# An antibody Fv against an LprI family lysozyme inhibitor

The target is a lysozyme inhibitor LprI family protein from Pseudomonadota, possibly just one domain of it: RATQPVDRAICTTPDLRRLDQSIATAYRRLLADLDRNGAAALRDDQRVFINARNRTAADRTGAELITELRGWLQQRAKT

The starting binder is an antibody Fv: VH: EVKLQESGPSLVKPSQTLSLTCSVTGDSVARNAWSWIRQFPGNRLEYMGFVDSSGNTYYNPSLKSRISITRDTSKNQYYLDLNSVTTEDTAVYYCANGKLRYWGQGTTVTVSS VL: DIELTQSPATLSVTPGNSVSISCRASQSVSMVLGMTKLFWYQQKSHESPRLLIKYASFLVSGIPSRFSGSGSGTDFTLSINSVETEDLAVYFCQQSGDRPITFGGGTKLEIK

Co-folded model of the target and the binder:
């Protein structure tokens, strides 16, 4: 339900966009390095992350949405 | 199947430069990262450095300015130069891909006067 | 530098028994998306290292299922269930979580 507003907020906010791109780059590199079982585990973990991020941001807008997303993306990028 | 093969001298005198070649088949030197690792008597392994697909290098600080890793993408080879060697550089030298999945069989280099 | 300390240095085992090899890091090994950058290698006499385990726990295709890896943070374990005579080798852990890439000192597995 909140997927498009979340995606738009990330795309239009420079620091969020940089964090998101760093996560996507790491994901692609790691996926290419894993065999079938490891890749499946990574895909599942990424799906869980995206769903949890979107769920906790669902009812937020404006600055509150940006703050929530920054926290999620910063924590994910640290790993 | 990716295969790597080291070549070069087996004996080098102290203060000289040790120069090794790694020949790669089954993958492109231009498109991936490639590493050198050495193994001292007694089994200890030391990661030496890599050259990546952009030609950028990383060198282990323990080797400081003595090490140079270069490549020739037209020959599908990459190279190790280690300057000012001492007997402590005596080791088996391996080339390997950047992910350390595929290794050459190793070449023994003895540094002795 | 992240120092990797393996124990024991040497291990003797009767075929069919199980063993565990410890790798302890001087600081936490960094992850990429929850995957710890810790790897295990087997090296038989006169051979180059052979990758067994990626990211602490993911068995490389073609490696026998009696090998497994576990651990996170600073403490990692390679386990060999029902050791076979061909498992005679030196085993190394390796981290890529921080530069320089480092290896453990090795554990020699001997067969009684």
């Amino acid at each position: 339900r909140a997927t498009q507003p979340v995606d738009r907020a990330i795309c239009t906010t420079p620091d969020l966009r940089r964090l998101d791109q760093s996560i996507a780059t790491a994901y692609r590199r790691l996926l290419a390095d894993l065999d079938r079982n490891g890749a499946a585990a990574l895909r599942d973990d990424q799906r869980v992350f995206i769903n949890a991020r979107n769920r906790t941001a669902a009812d937020r807008t404006g600055a509150e949405l940006i703050t929530e997303l920054r926290g999620w993306l910063q924590q994910r990028a640290k790993t | 199947e990716v295969k790597l093969q080291e070549s070069g001298p087996s004996l080098v005198k102290p203060s000289q430069t040790l120069s090794l070649t790694c020949s790669v088949t089954g993958d492109s030197v231009a498109r991936n990262a490639w590493s050198w690792i050495r193994q001292f008597p007694g089994n200890r392994l030391e990661y030496m450095g890599f050259v990546d697909s952009s030609g950028n290098t990383y060198y282990n600080p323990s080797l400081k300015s003595r090490i140079s890793i270069t490549r020739d993408t037209s020959k599908n080879q990459y190279y190790l130069d280690l300057n000012s060697v001492t007997t402590e550089d005596t080791a088996v030298y391996y080339c390997a891909n950047g992910k350390l999945r595929y290794w050459g069989q190793g070449t023994t280099v003895t540094v002795s006067s | 530098d992240i120092e990797l300390t393996q124990s024991p240095a040497t291990l003797s085992v009767t075929p069919g028994n199980s063993v565990s090899i410890s790798c302890r890091a001087s600081q936490s090994v960094s992850m990429v998306l929850g995957m710890t950058k810790l790897f295990w290698y087997q090296q038989k006499s006169h051979e180059s290292p052979r990758l067994l385990i990626k990211y602490a726990s993911f068995l490389v295709s073609g490696i026998p299922s009696r090998f497994s890896g576990s651990g996170s943070g600073t403490d990692f374990t390679l386990s060999i269930n029902s050791v076979e005579t061909e498992d005679l080798a030196v085993y190394f852990c390796q981290q890529s979580g921080d530069r320089p890439i480092t290896f453990g000192g090795g554990t020699k597995l001997e067969i009684k």

Binder residues carry the prefix H: (heavy chain) or L: (light chain), and unprefixed residues belong to the target. Numbering runs sequentially along each chain, without an antibody numbering scheme. All structures and outcomes here are computed rather than measured, and real binding may differ.

The site includes a largely hydrophobic helical surface (Ala26, Tyr27, Leu30, Gly38, Ala41 and Leu42), flanked by Arg76 and by a loop bearing Asp33, Leu34 and Asp35. The light chain makes most of the starting contacts, through CDR-L1, CDR-L2 and a framework lysine, while CDR-H3 reaches Asp33. Each step is compared with the parent sequence, meaning the best design so far.

## CDR-L1 on the helical surface

Step 1. Methionine in place of L:Leu33 is predicted to impair binding. The leucine packs against Ala26, Tyr27, Leu42 and Arg76, whereas the variant has no reliably placed complex. Methionine is also hydrophobic, but its longer, unbranched chain may fit this hollow less well. Leucine stays.

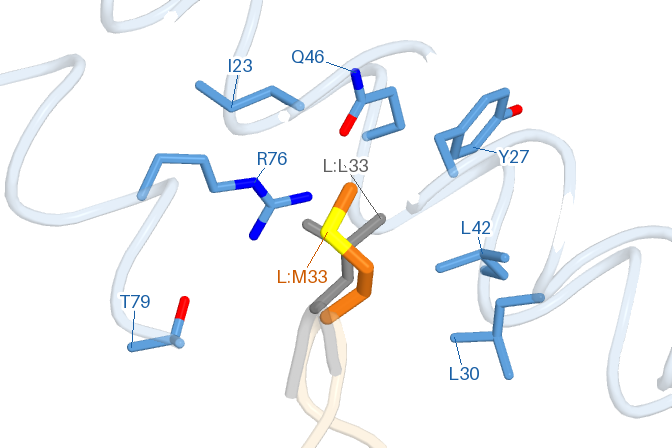
Methionine in place of L:Leu33 near Tyr27, Leu30, Leu42 and Arg76, with the old side chain gray, the new one orange and target residues blue. Each close-up shows one of several predicted models, with close polar atoms joined by dashes; some don't hold up in repeat predictions, and the text doesn't count them.

Step 2. In predicted binding, lysine in place of L:Leu33 is a large step backward from the parent sequence. Again the binder's position is uncertain. Lysine would bring a positive charge among nonpolar side chains and close to Arg76, which plausibly makes it costlier than methionine. It is dropped.

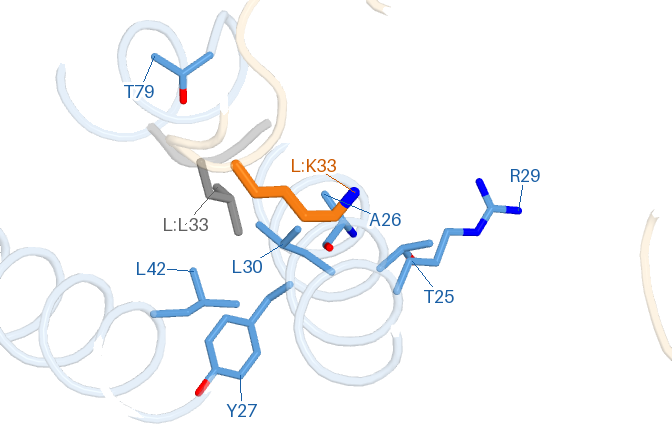
Lysine in place of L:Leu33, laid onto the earlier design's pose, with Ala26, Tyr27, Leu30 and Leu42.

## The light-chain loops around the helices

Step 3. The variant with asparagine in place of L:Gly34 and tyrosine in place of L:Phe58 is predicted to be a much stronger binder than the parent sequence. The glycine only grazes Thr79, and the asparagine brushes Asp45 and Arg76. Tyrosine covers Gly38 and Ala41 as phenylalanine does, and such small residues leave room for a flat ring. These modest changes do not explain so large a gain, and this step cannot divide the credit. Both substitutions are carried forward.

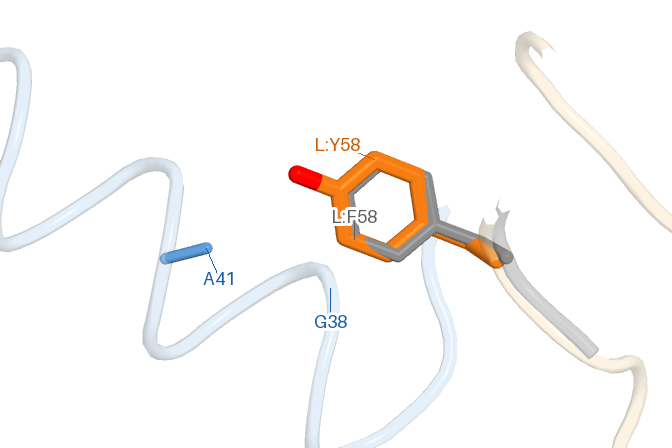
Tyrosine in place of L:Phe58, with Gly38 and Ala41.

Step 4. With threonine in place of L:Met31, the binder should hold the target more tightly than the parent sequence does, according to the model. Methionine makes only glancing contact with Lys78 and Thr79. Threonine hydrogen-bonds to the Thr79 backbone, and L:Asn34 now packs against that residue too. A short polar side chain seems well suited to securing this end of the target. Threonine is kept.

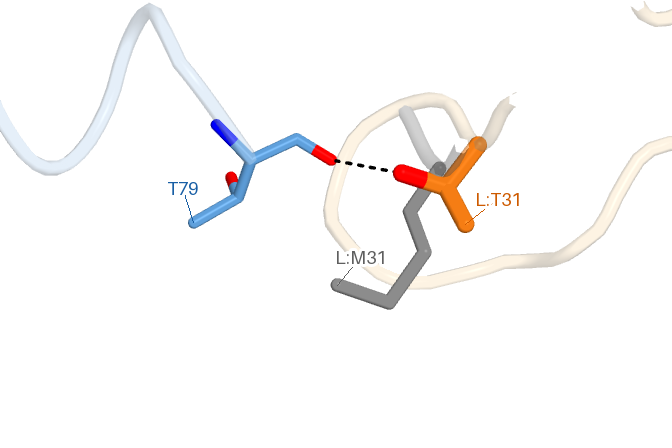
Threonine in place of L:Met31, beside Thr79.

Step 5. With threonine in place of L:Val60, predicted affinity is about maintained. This CDR-L2 valine lies at the rim, just brushing Asp35, and the similarly shaped threonine makes no lasting target contact. There seems to be little to lose here. The parent sequence keeps valine.

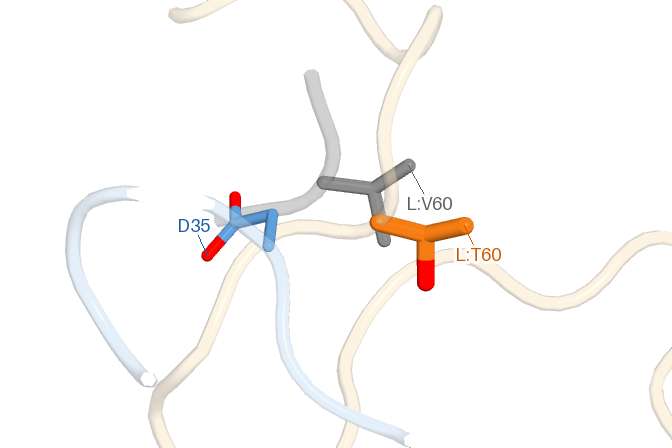
Threonine in place of L:Val60, near Asp35.

Step 6. If phenylalanine is put in place of L:Met35, the target is expected to find the binder a tighter partner. The CDR-L1 methionine rests on Leu30, Leu34 and Leu42. Phenylalanine retains these contacts and adds Ala41, so its broad, rigid ring probably fills the nonpolar patch more completely. It joins the parent sequence.

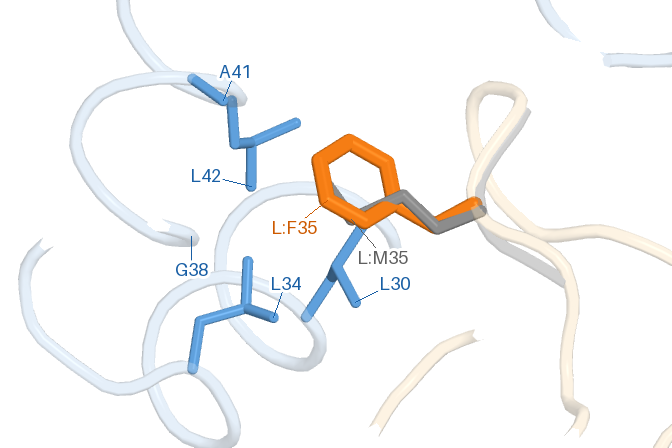
Phenylalanine in place of L:Met35, among Leu30, Leu34, Gly38, Ala41 and Leu42.

## The aspartate loop

Step 7. Together, asparagine in place of L:Lys54 and valine in place of L:Tyr55 are predicted to impair binding severely. The framework lysine forms salt bridges with Asp33 and Asp35 and a hydrogen bond to the Asp33 backbone. The shorter, neutral asparagine only skims Leu34 and Asp35. The tyrosine packs on Leu30, Asp33 and Leu34 and hydrogen-bonds to Asp33, while valine retains just Leu34.

The effects spread: L:Leu33 loses Leu30 and Leu42, and L:Phe35 trades Leu34 for Asp45. New hydrogen bonds, from H:Lys99 to the Ala32 backbone and from the L:Leu59 backbone to Asn37, evidently do not compensate. Either substitution could be responsible, and neither is kept.

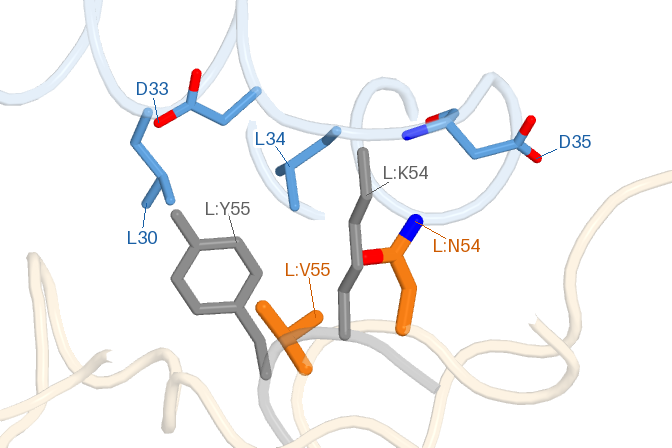
Asparagine in place of L:Lys54 and valine in place of L:Tyr55, with Leu30, Asp33, Leu34 and Asp35.

Step 8. In predicted binding, histidine in place of H:Lys99 is neither a gain nor a loss. This CDR-H3 lysine forms a salt bridge with Asp33 in the starting design, but in the parent sequence it simply packs there. Histidine keeps the packing and adds a hydrogen bond, which may be worth little where water can compete. Lysine remains.

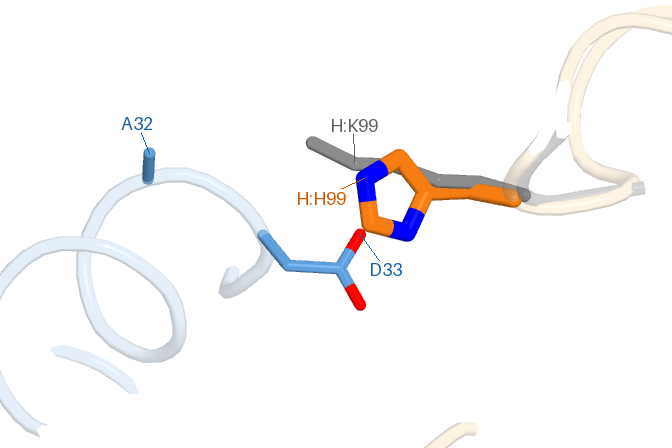
Histidine in place of H:Lys99, beside Ala32 and Asp33.

## The leucine patch and its neighbors

Step 9. The variant with leucine in place of L:Phe35 and lysine in place of L:Tyr58 is predicted to be a far weaker binder than the parent sequence. It cannot be placed on the target with confidence. The substitutions remove the ring covering Leu30, Leu34, Ala41 and Leu42 and the ring lying over Gly38 and Ala41. Leucine offers less surface, and lysine brings charge to a nonpolar spot, so both may contribute. Neither is carried forward.

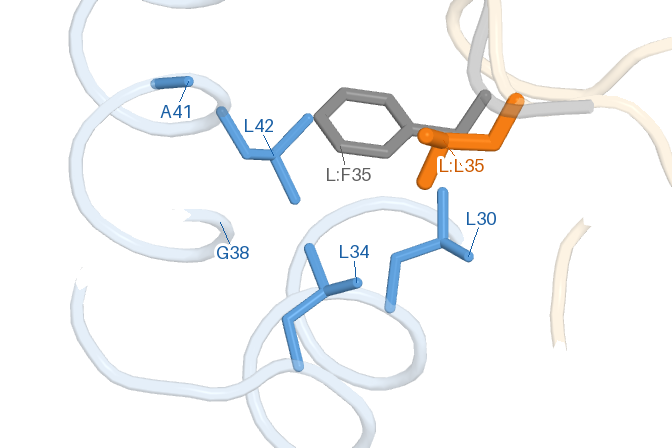
Leucine in place of L:Phe35, with Leu30, Leu34, Gly38, Ala41 and Leu42.

Step 10. With phenylalanine in place of L:Asn34 and leucine in place of L:Phe35, the binder is expected to hold the target much less tightly. In the parent sequence, the asparagine packs on Thr79 and shares a backbone-to-backbone hydrogen bond with it, while L:Phe35 covers the leucine patch. The variant yields no dependable structure of the complex. Leucine at L:35 is common to this step and the previous one, which casts suspicion on it without isolating its effect. Both substitutions are dropped.

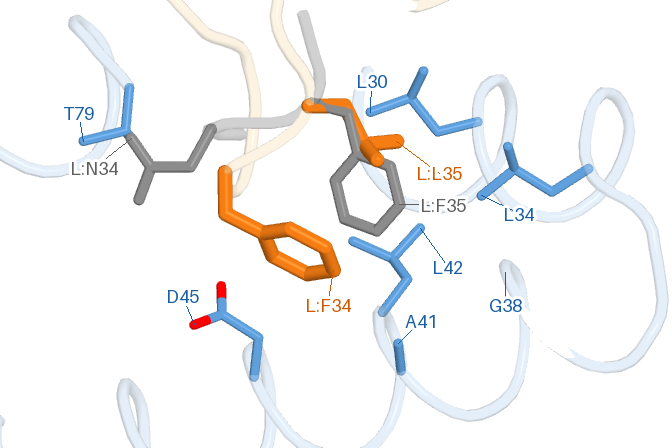
Phenylalanine in place of L:Asn34 and leucine in place of L:Phe35, with Leu30, Leu34, Leu42, Asp45 and Thr79.

## Polar contacts at Thr79 and Asp33

Step 11. With glutamine in place of L:Thr31, predicted affinity decreases. Threonine's hydrogen bond to the Thr79 backbone gives way to a faint contact, and L:Asn34 loses its own backbone bond there. Glutamine is polar, but like the original methionine it is long and flexible, which suggests that reach matters alongside polarity. Threonine stays.

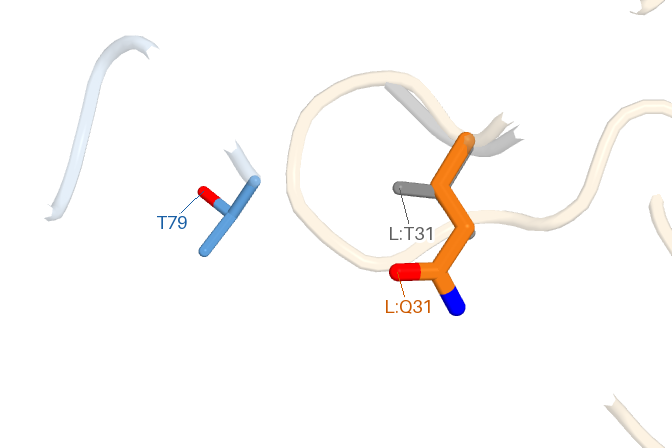
Glutamine in place of L:Thr31, near Thr79.

Step 12. If arginine is put in place of H:Lys99, the target is expected to find the binder an essentially unchanged partner. Arginine keeps the packing on Asp33 and adds a salt bridge, while L:Phe35 loses contact with Ala41. As with histidine, an extra polar bond here brings no net benefit. Lysine is retained.

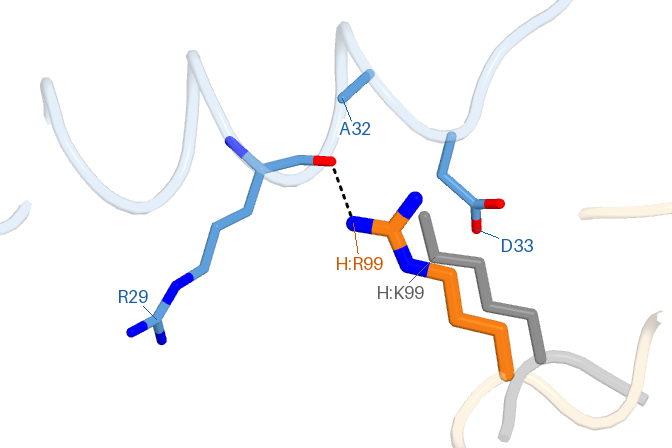
Arginine in place of H:Lys99, with Arg29, Ala32 and Asp33.

Step 13. Glycine in place of L:Asn34, a return to the starting residue, is predicted to impair binding. The packing and backbone hydrogen bond with Thr79 dwindle to a light touch. Glycine has the backbone groups for that bond, so asparagine may help by steadying the loop as well as by packing. This isolates a contribution from L:Asn34, at least in the current parent sequence, and it stays.

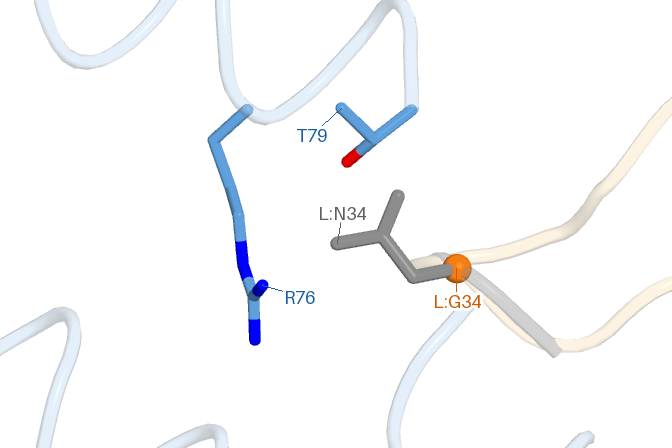
Glycine in place of L:Asn34, near Arg76 and Thr79.

## The hydrophobic center and CDR-L2

Step 14. In predicted binding, isoleucine in place of L:Leu33 with proline in place of L:Val60 is a major step backward. By now the leucine packs on Ala26, Tyr27, Leu30, Leu42 and Arg76, and its backbone bonds to that of Thr79, while the valine only grazes Asp35. The model finds no convincing placement for the variant. Isoleucine branches closer to the backbone and may fit poorly, but proline could also distort CDR-L2. The causes cannot be separated, and both substitutions are discarded.

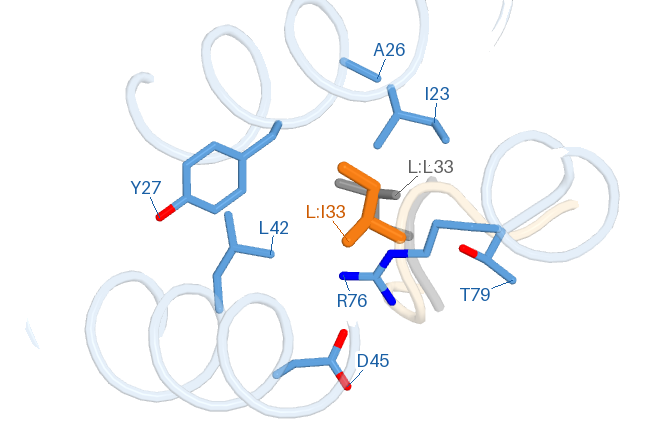
Isoleucine in place of L:Leu33, with Ala26, Tyr27, Leu42, Arg76 and Thr79.

Step 15. The variant with isoleucine in place of L:Tyr55 is predicted to be a much weaker binder. Isoleucine still packs on Leu30 and Leu34, but tyrosine's packing and hydrogen bond with Asp33 are gone. L:Lys54 also loses its Asp33 salt bridge, although H:Lys99 gains one. Farther away, L:Phe35 loses Ala41 and L:Asn34 loses its backbone bond to Thr79.

Hydrophobicity alone thus appears insufficient: tyrosine's ring and hydroxyl can serve the leucines and the aspartate at once. Losing them may also account for part of step 7. Tyrosine stays.

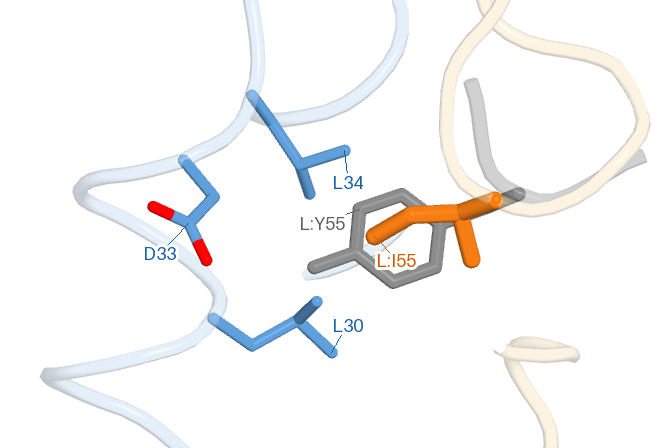
Isoleucine in place of L:Tyr55, with Leu30, Asp33 and Leu34.

Step 16. With valine in place of L:Phe35 and aspartate in place of L:Ser61, binding is expected to be far looser than for the parent sequence. The small valine reaches only Leu30, giving up Leu34, Ala41 and Leu42. In CDR-L2, the serine's backbone hydrogen bond to Asp35 is replaced by packing that brings like charges together. H:Lys99 gains a salt bridge with Asp33 and L:Tyr58 gains contact with Leu34, apparently to little avail. Lost packing and repulsion are both plausible causes, and neither substitution is kept.

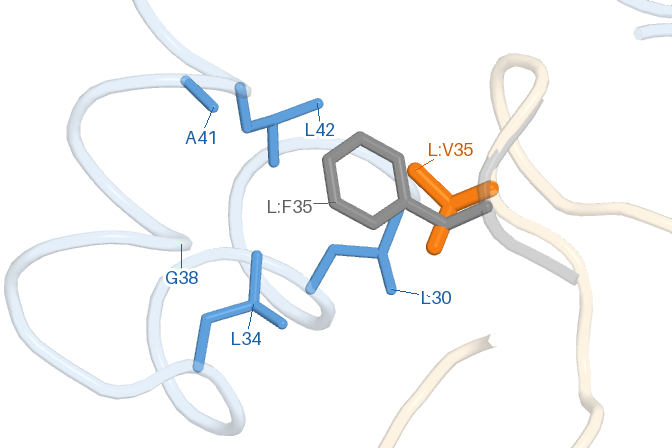
Valine in place of L:Phe35, with Leu30, Leu34, Gly38, Ala41 and Leu42.

## The whole interface

The best design overall is the one from step 6: VH: EVKLQESGPSLVKPSQTLSLTCSVTGDSVARNAWSWIRQFPGNRLEYMGFVDSSGNTYYNPSLKSRISITRDTSKNQYYLDLNSVTTEDTAVYYCANGKLRYWGQGTTVTVSS VL: DIELTQSPATLSVTPGNSVSISCRASQSVSTVLNFTKLFWYQQKSHESPRLLIKYASYLVSGIPSRFSGSGSGTDFTLSINSVETEDLAVYFCQQSGDRPITFGGGTKLEIK

It differs from the start by L:Thr31, L:Asn34, L:Phe35 and L:Tyr58. It is predicted to bind far better, with a confidently modelled interface.

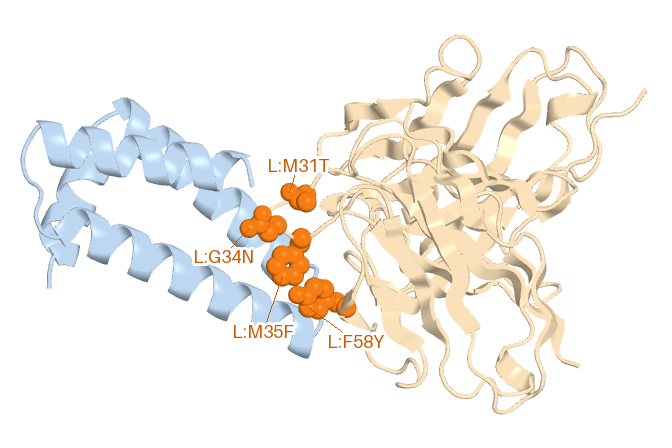
The final complex, with the target pale blue, the binder pale orange and the side chains that differ from the start as orange spheres.

On the helical surface, the predictions favor well-fitted hydrophobic side chains: leucine at L:33 against Ala26, Tyr27, Leu30 and Leu42, and phenylalanine at L:35 across the leucine patch. L:Val32 adds packing on Leu30, and an aromatic ring at L:58 covers Gly38 and Ala41.

At the aspartate loop they favor tyrosine at L:55. Beside it, L:Lys54 supplies a complementary charge, though its value is never tested alone. At Thr79 they favor compact polar residues, threonine at L:31 and asparagine at L:34. Thr79 ends the sequence shown, so these contacts could differ in a longer protein. H:99 tolerates lysine, histidine or arginine, and L:60 valine or threonine.

The predictions argue against methionine and especially lysine at L:33, long side chains at L:31, glycine at L:34 and aliphatic replacements for L:Tyr55. On the less certain evidence of paired substitutions, they also discourage leucine or valine at L:35, lysine at L:58 and a negative charge beside Asp35.